Substitutions in a minibinder against a Jeotgalicoccus GNAT acetyltransferase

The binder covers a surface made of a helix bearing hydrophobic and basic side chains, a short stretch of strand and a glycine-rich loop. The target is a GNAT family acetyltransferase from Jeotgalicoccus, possibly a single domain of it, and the binder is a 77-residue helical minibinder. All structures here are computer models, and every effect on binding is predicted from them rather than measured.

Target sequence: MDIKQKEHQFYVGELDKPEAVMKFSVENDVIDINHTLVSEELRGQGVGEALFKEVVEYAREHDLKLKQDATCSFGVVMIKRHKKKLEDIL

Starting binder: QLSRATVKRIARFMFRGLLILARLLKKNPGDKRLQTAFDTLLEALSEFENRNGYDGDYDPEDDEDDEALIAAIAAAQ

Predicted starting complex, target first:
């Protein structure tokens, strides 16, 4: 799976027509995950988890925190599920 | 012992429940019943995964389908 990055998004496929994407914004050194989409063809393959891992690595590389009450509900659930592993950036 | 396919199916069903509850909580901030349901399901999923050695491969659901379901649940309450 080839995950690409453009600004504040990680995506699979084409930028203008992605098969999967996770978008976020950064304000006051805090990331807000605000949009996640995985096309039906890619579901069940761990793509959502992989996109989230990329955002986590981005946060660590840039000394950013993750907003726990992310705008995207998938983001909220992923952060809650991994809370112990994410304590350094929450 | 459950088959790996059954473990995956149950875990993904529980995860979908968490997504729905998270969206309901955004529309009903501070609702203690919803928060308790979310926390309990989150714990149950974690325990189920641990007991069955399942590493989740969860995905988001289509927002439009979930929005209709969430609206129907909210209207019933």
């Amino acid at each position: 799976m080839d995950i690409k990055q453009k600004e504040h998004q990680f995506y699979v496929g084409e930028l203008d027509k992605p098969e999967a994407v996770m978008k976020f914004s950064v304000e006051n050194d805090v990331i807000d995950i605000n949009h996640t989409l995985v096309s039906e063809e890619l579901r069940g393959q761990g793509v959502g988890e992989a996109l989230f891992k990329e955002v986590v690595e981005y946060a660590r590389e840039h000394d950013l925190k993750l907003k726990q009450d992310a705008t995207c509900s998938f983001g909220v659930v992923m952060i809650k599920r991994h809370k112990k592993k994410l304590e350094d950036i929450l | 012992q459950l088959s790996r396919a059954t473990v995956k199916r149950i875990a993904r069903f529980m995860f979908r429940g968490l997504l729905i509850l998270a969206r309901l909580l955004k529309k009903n901030p501070g609702d203690k019943r919803l928060q308790t349901a979310f926390d309990t399901l989150l714990e149950a999923l974690s325990e189920f995964e641990n007991r069955n050695g399942y590493d989740g491969d969860y995905d988001p659901e289509d927002d439009e389908d979930d929005e209709a379901l969430i609206a129907a649940i909210a209207a019933a309450q």

At the start, binder F15, L18 and L19 in helix 1 and F38 and L42 in helix 2 lie against the target helix that carries F74, V77, K80 and R81. Binder Y58, D59 and P60, in a loop, reach across target R81, the glycine-rich loop and the strand from T36 to V38. Every substitution is made in the binder, and each variant is built on and compared with the incumbent, the best design so far.

1. With F38Y, the predicted verdict is that binding worsens. In helix 2, the phenylalanine packs against target V77 and K80, whereas the tyrosine keeps only K80. New contacts from binder E61 to target R43, and from binder E64 to target T36 and C72, do not compensate. The added hydroxyl may be a poor match for this nonpolar patch.

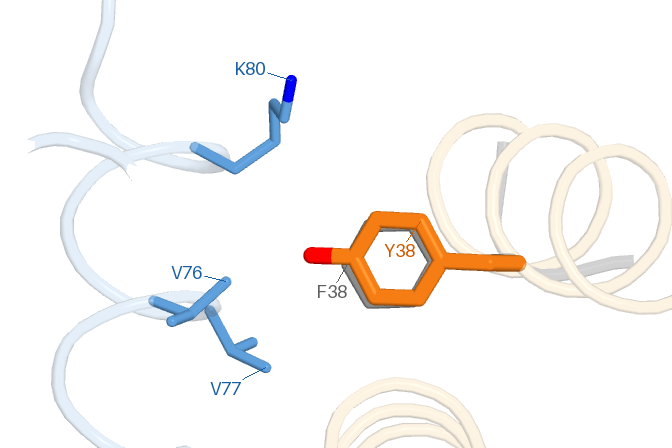
F38Y beside target V76, V77 and K80, with the old side chain in gray, the new one in orange and target residues in blue. Throughout, dashed lines are the polar contacts of just the one model drawn; only those that persist from model to model count as bonds in the text.

2. The D57K variant is predicted to bind far worse. The loop aspartate grazes target G44, G46 and E49, and the lysine only the last two. Binder F15, D59 and P60 also lose their packing on target R81, R43 and L37, respectively. A positive charge near target E49 might seem attractive, but the longer side chain appears to unsettle the loop.

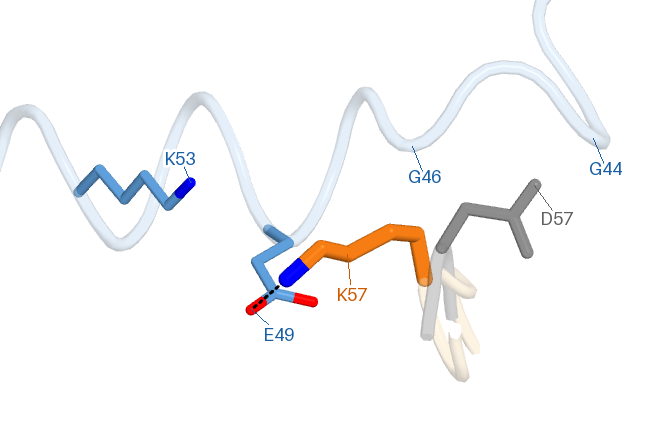
D57K with target G44, G46, E49 and K53.

3. Predicted affinity after Y58W stands below the incumbent's. Either ring packs on target R81, and the tryptophan adds a hydrogen bond between its backbone and that of target E49. Binder D59 gains hydrogen bonds to the backbone of target G46 and V47 but leaves R43, while binder P60 leaves target L37. The bulkier ring probably nudges the loop into a less favorable position.

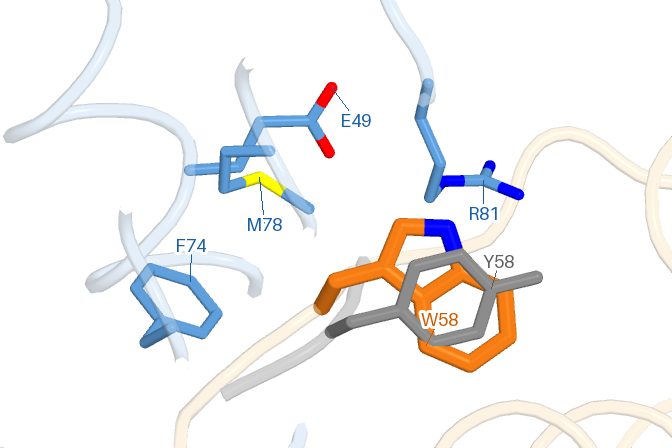
Y58W with target E49, F74, M78 and R81.

4. Under F15I, computed affinity goes down. The helix 1 phenylalanine rests on target F74, V77, M78 and R81, but isoleucine misses F74 and only brushes the rest. The binder loop gains contacts with target G46, E49 and M78 while giving up packing on R43 and L37. A smaller, branched side chain seems unable to cover what the flat ring does.

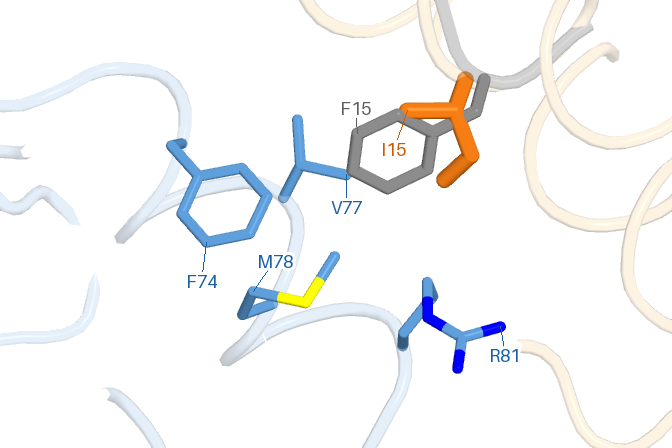
F15I among target F74, V77, M78 and R81.

5. For F15L, the predicted verdict is a large loss of binding. The variant yields no reliable bound structure, so its contacts cannot be read. Both leucine and isoleucine are hydrophobic, which suggests that this patch also needs the size and shape of an aromatic ring.

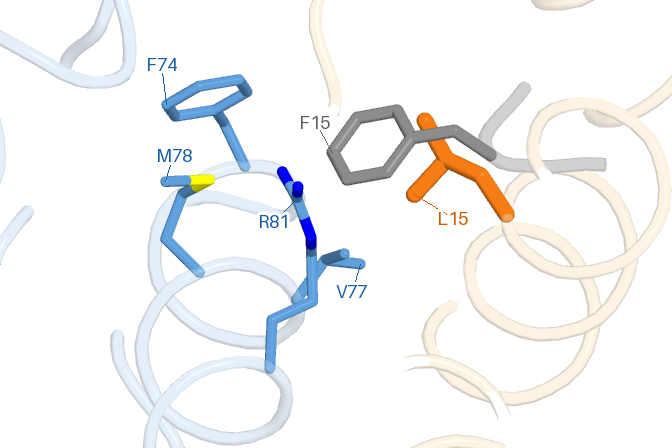
F15L with target F74, V77, M78 and R81.

6. The R12L variant is expected to bind less well. The helix 1 arginine only skims target G44, and leucine makes no consistent contact with the target. Binder A22 and D57 gain packing on target S73 and G46, respectively, so the contacts do not explain the decline.

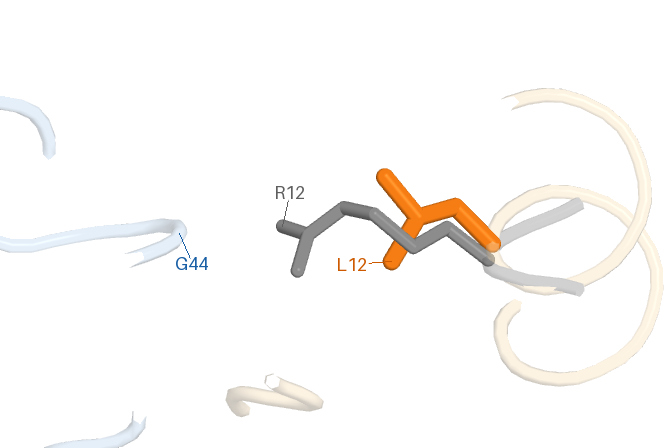
R12L near target G44.

7. Modelled affinity after E49Q stands far below the incumbent's. Binder E49, in helix 2, forms a salt bridge with target R81, which the glutamine hardly reaches. Binder P60 also comes off target L37. Glutamine is nearly the same size as glutamate, so the missing negative charge is the likely cause.

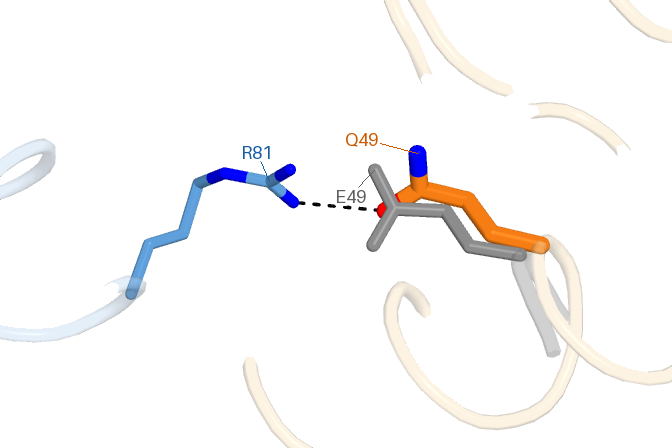
Binder E49Q opposite target R81.

8. Under D57E, predicted affinity falls sharply. The aspartate's light contact with target G44, G46 and E49 gives way to a model with no dependable placement of the binder. Lysine reverses the charge and glutamate keeps it, yet both fare badly. This points to a need for a short side chain, perhaps to hold the shape of the binder loop.

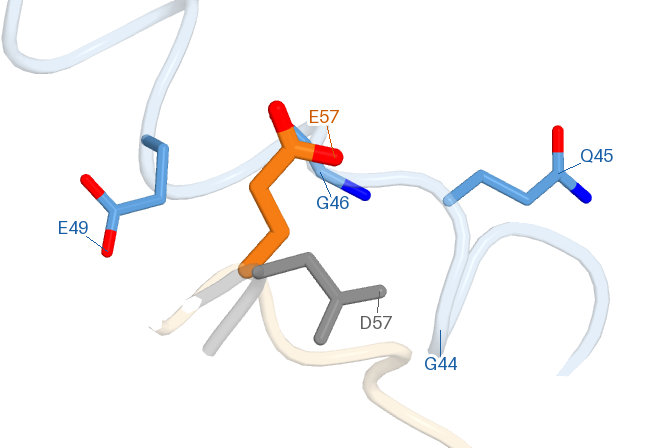
D57E, laid onto the earlier design's pose, with target G44, Q45, G46 and E49.

9. With D66L, the predicted verdict is that binding improves. The helix 3 aspartate has no lasting contact with the target, and leucine just reaches target S73. More changes in helix 1, where binder L19 now packs on target S73 and binder A22 on S73 and V76. Replacing a charge with a nonpolar, helix-friendly residue may help the binder settle against the start of the target helix. This variant becomes the incumbent.

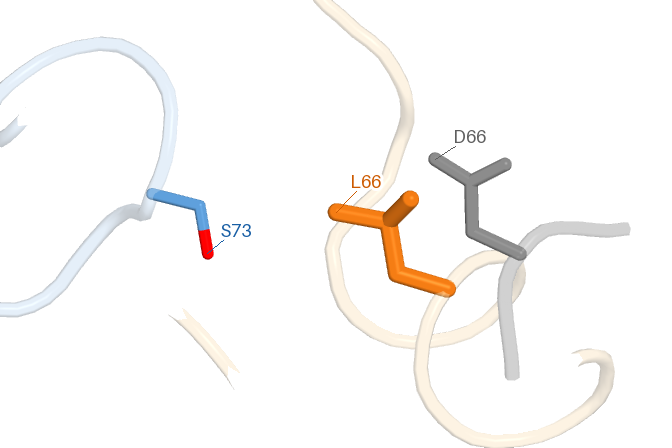
D66L beside target S73.

10. The E61Q variant is predicted to bind worse. The loop glutamate lightly touches target R43, while glutamine has no persistent contact. Binder D63 also loses its hydrogen bonds to the side chain and backbone of target S73. Attraction to the arginine may help position the segment leading into helix 3.

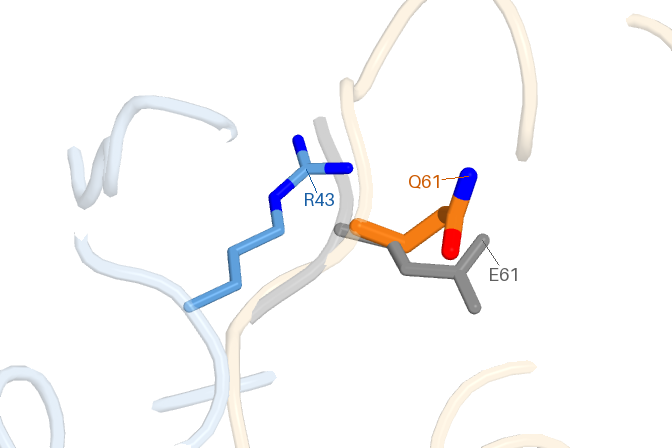
E61Q near target R43.

11. Computed affinity after K26H stands above the incumbent's. The helix 1 lysine makes a salt bridge with target D69, hydrogen-bonds to the backbone of A70 and packs on T71. Histidine merely brushes T71, so the contacts do not account for the gain. Possibly the cost of fixing a flexible lysine in place and stripping its water outweighs those bonds. The incumbent now carries K26H/D66L.

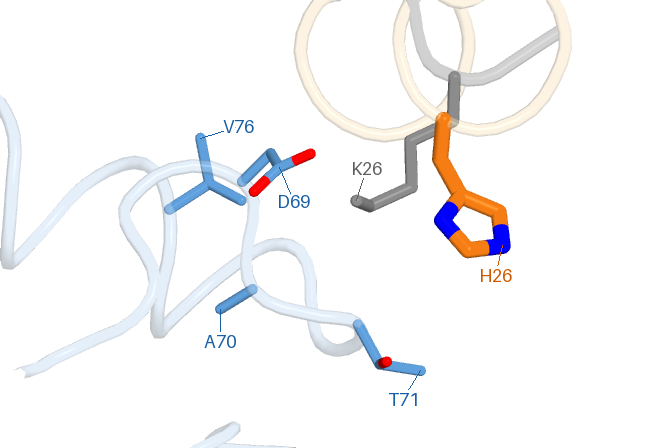
K26H with target D69, A70, T71 and V76.

12. Under F38Y, now made on K26H/D66L, predicted affinity drops steeply. This time tyrosine keeps the phenylalanine's packing on both target V77 and K80. However, binder R23 loses its hydrogen bond to target S73, and the backbone of binder P60 loses its bond to target R43. The hydroxyl is disfavored in both backgrounds, so lost V77 packing cannot be the whole explanation; it may shift how the binder sits.

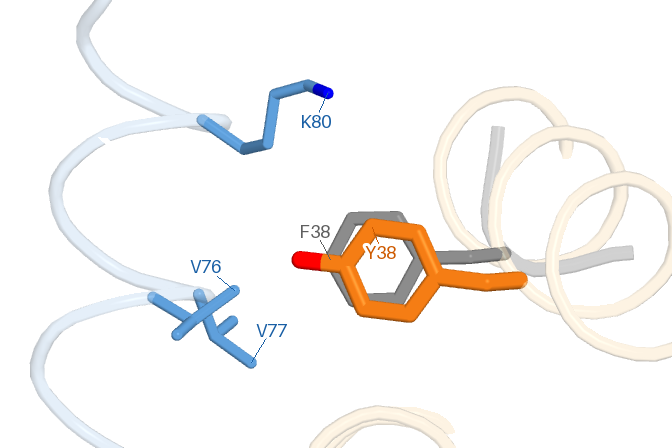
F38Y in the K26H/D66L binder, with target V76, V77 and K80.

13. For D39E, the predicted verdict is that binding stays about level. The helix 2 aspartate makes no regular contact with the target, and the longer glutamate grazes target K80 without forming a salt bridge. This position seems too peripheral for the extra reach to matter, and the substitution is not carried forward.

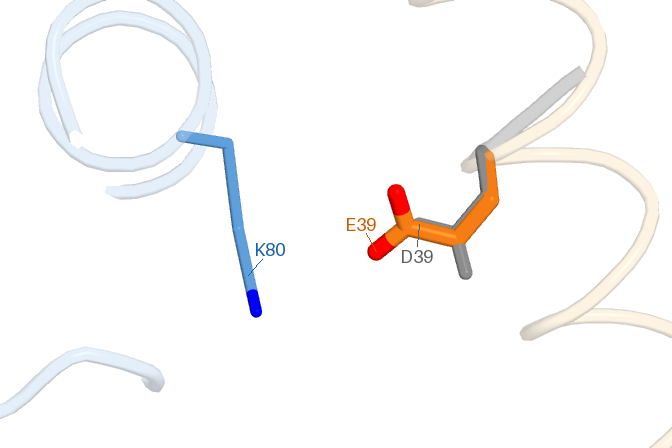
D39E near target K80.

14. The L45K variant is expected to bind much more weakly. The helix 2 leucine is only in slight contact with target R81, yet with lysine the binder has no trustworthy bound position. A positive charge beside R81 could repel it, or the leucine may be needed for the binder's own packing. Without a reliable structure, both remain conjecture.

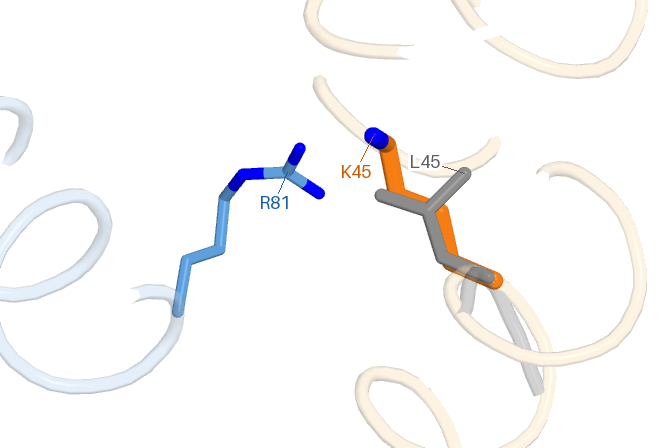
L45K, laid onto the earlier design's pose, with target R81.

15. Predicted affinity after E49K stands far below the incumbent's. The salt bridge from binder E49 to target R81 is replaced by two positive charges close together. Binder D57 also ends up near the like-charged target E49, and hydrogen bonds from binder R23 to target S73 and from binder P60 to target R43 disappear. Together with E49Q, this argues that the position needs a negative charge.

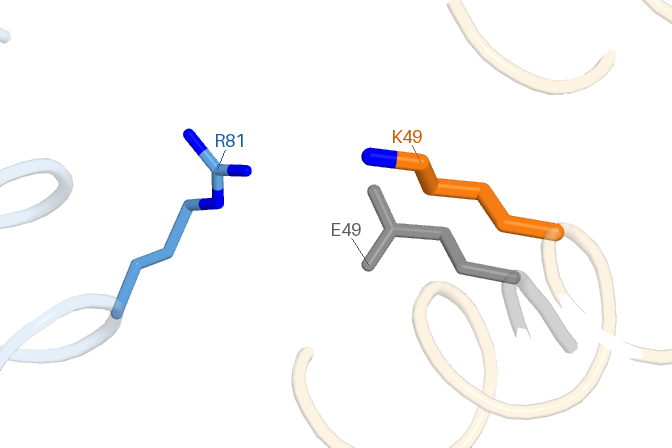
Binder E49K opposite target R81.

16. Under R23L, modelled affinity goes down by a wide margin. The helix 1 arginine hydrogen-bonds to target S73 and to the backbone of T71. Leucine cannot make those bonds and has no stable contact with the target, and the binder docks differently. The arginine therefore probably helps fix the binder's orientation.

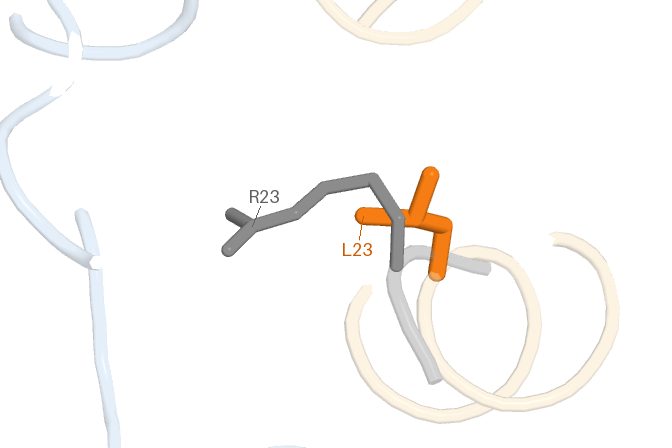
R23L, with the old binder laid onto the new pose and no target residue close enough to be drawn.

The best design overall is K26H/D66L. It is predicted to bind far better than the starting binder, and its interface is modelled with confidence.

Final binder: QLSRATVKRIARFMFRGLLILARLLHKNPGDKRLQTAFDTLLEALSEFENRNGYDGDYDPEDDEDLEALIAAIAAAQ

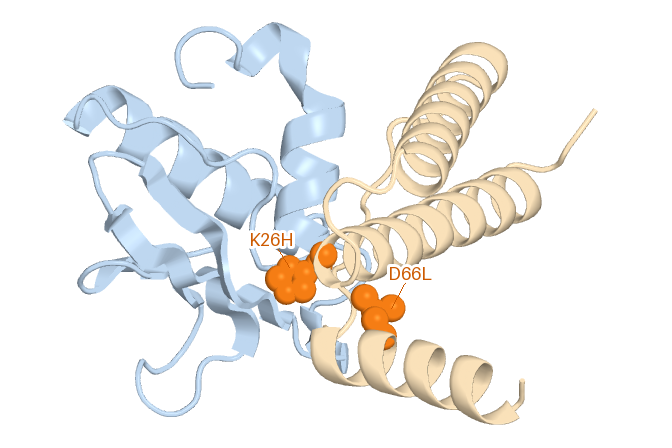
The whole final complex, with the target in pale blue, the binder in pale orange and side chains that differ from the start as orange spheres.

Against this target, the predictions favor a nonpolar face over target F74, V77 and M78 and the aliphatic stems of K80 and R81. Binder F15 and F38 do best as phenylalanine, with L18, L19, A22 and L42 completing that face, though these last four remain unvaried. They also favor polar anchors around it: a negative charge at binder position 49 for target R81, and arginine at binder position 23 for target T71 and S73. Binder D63 hydrogen-bonds to target S73 as well.

Across the target's strand and glycine-rich loop, the models prefer the binder loop as it stands, with a short D57, tyrosine at 58, an acidic E61, and D59 and P60 seated against target R43 and T36 to V38. At the margins, they favor histidine over lysine at binder position 26 and leucine over aspartate at 66, and accept either acid at 39.

The predictions argue against aliphatic replacements for binder F15, a hydroxyl at 38, leucine at 12 or 23, longer or bulkier side chains at 57 and 58, loss of the charge at 49 or 61, and lysine at 45 or 49 near target R81. Contacts alone are a poor guide here, since Y58W adds hydrogen bonds and is predicted to bind worse, while K26H gives up a salt bridge and is predicted to bind better.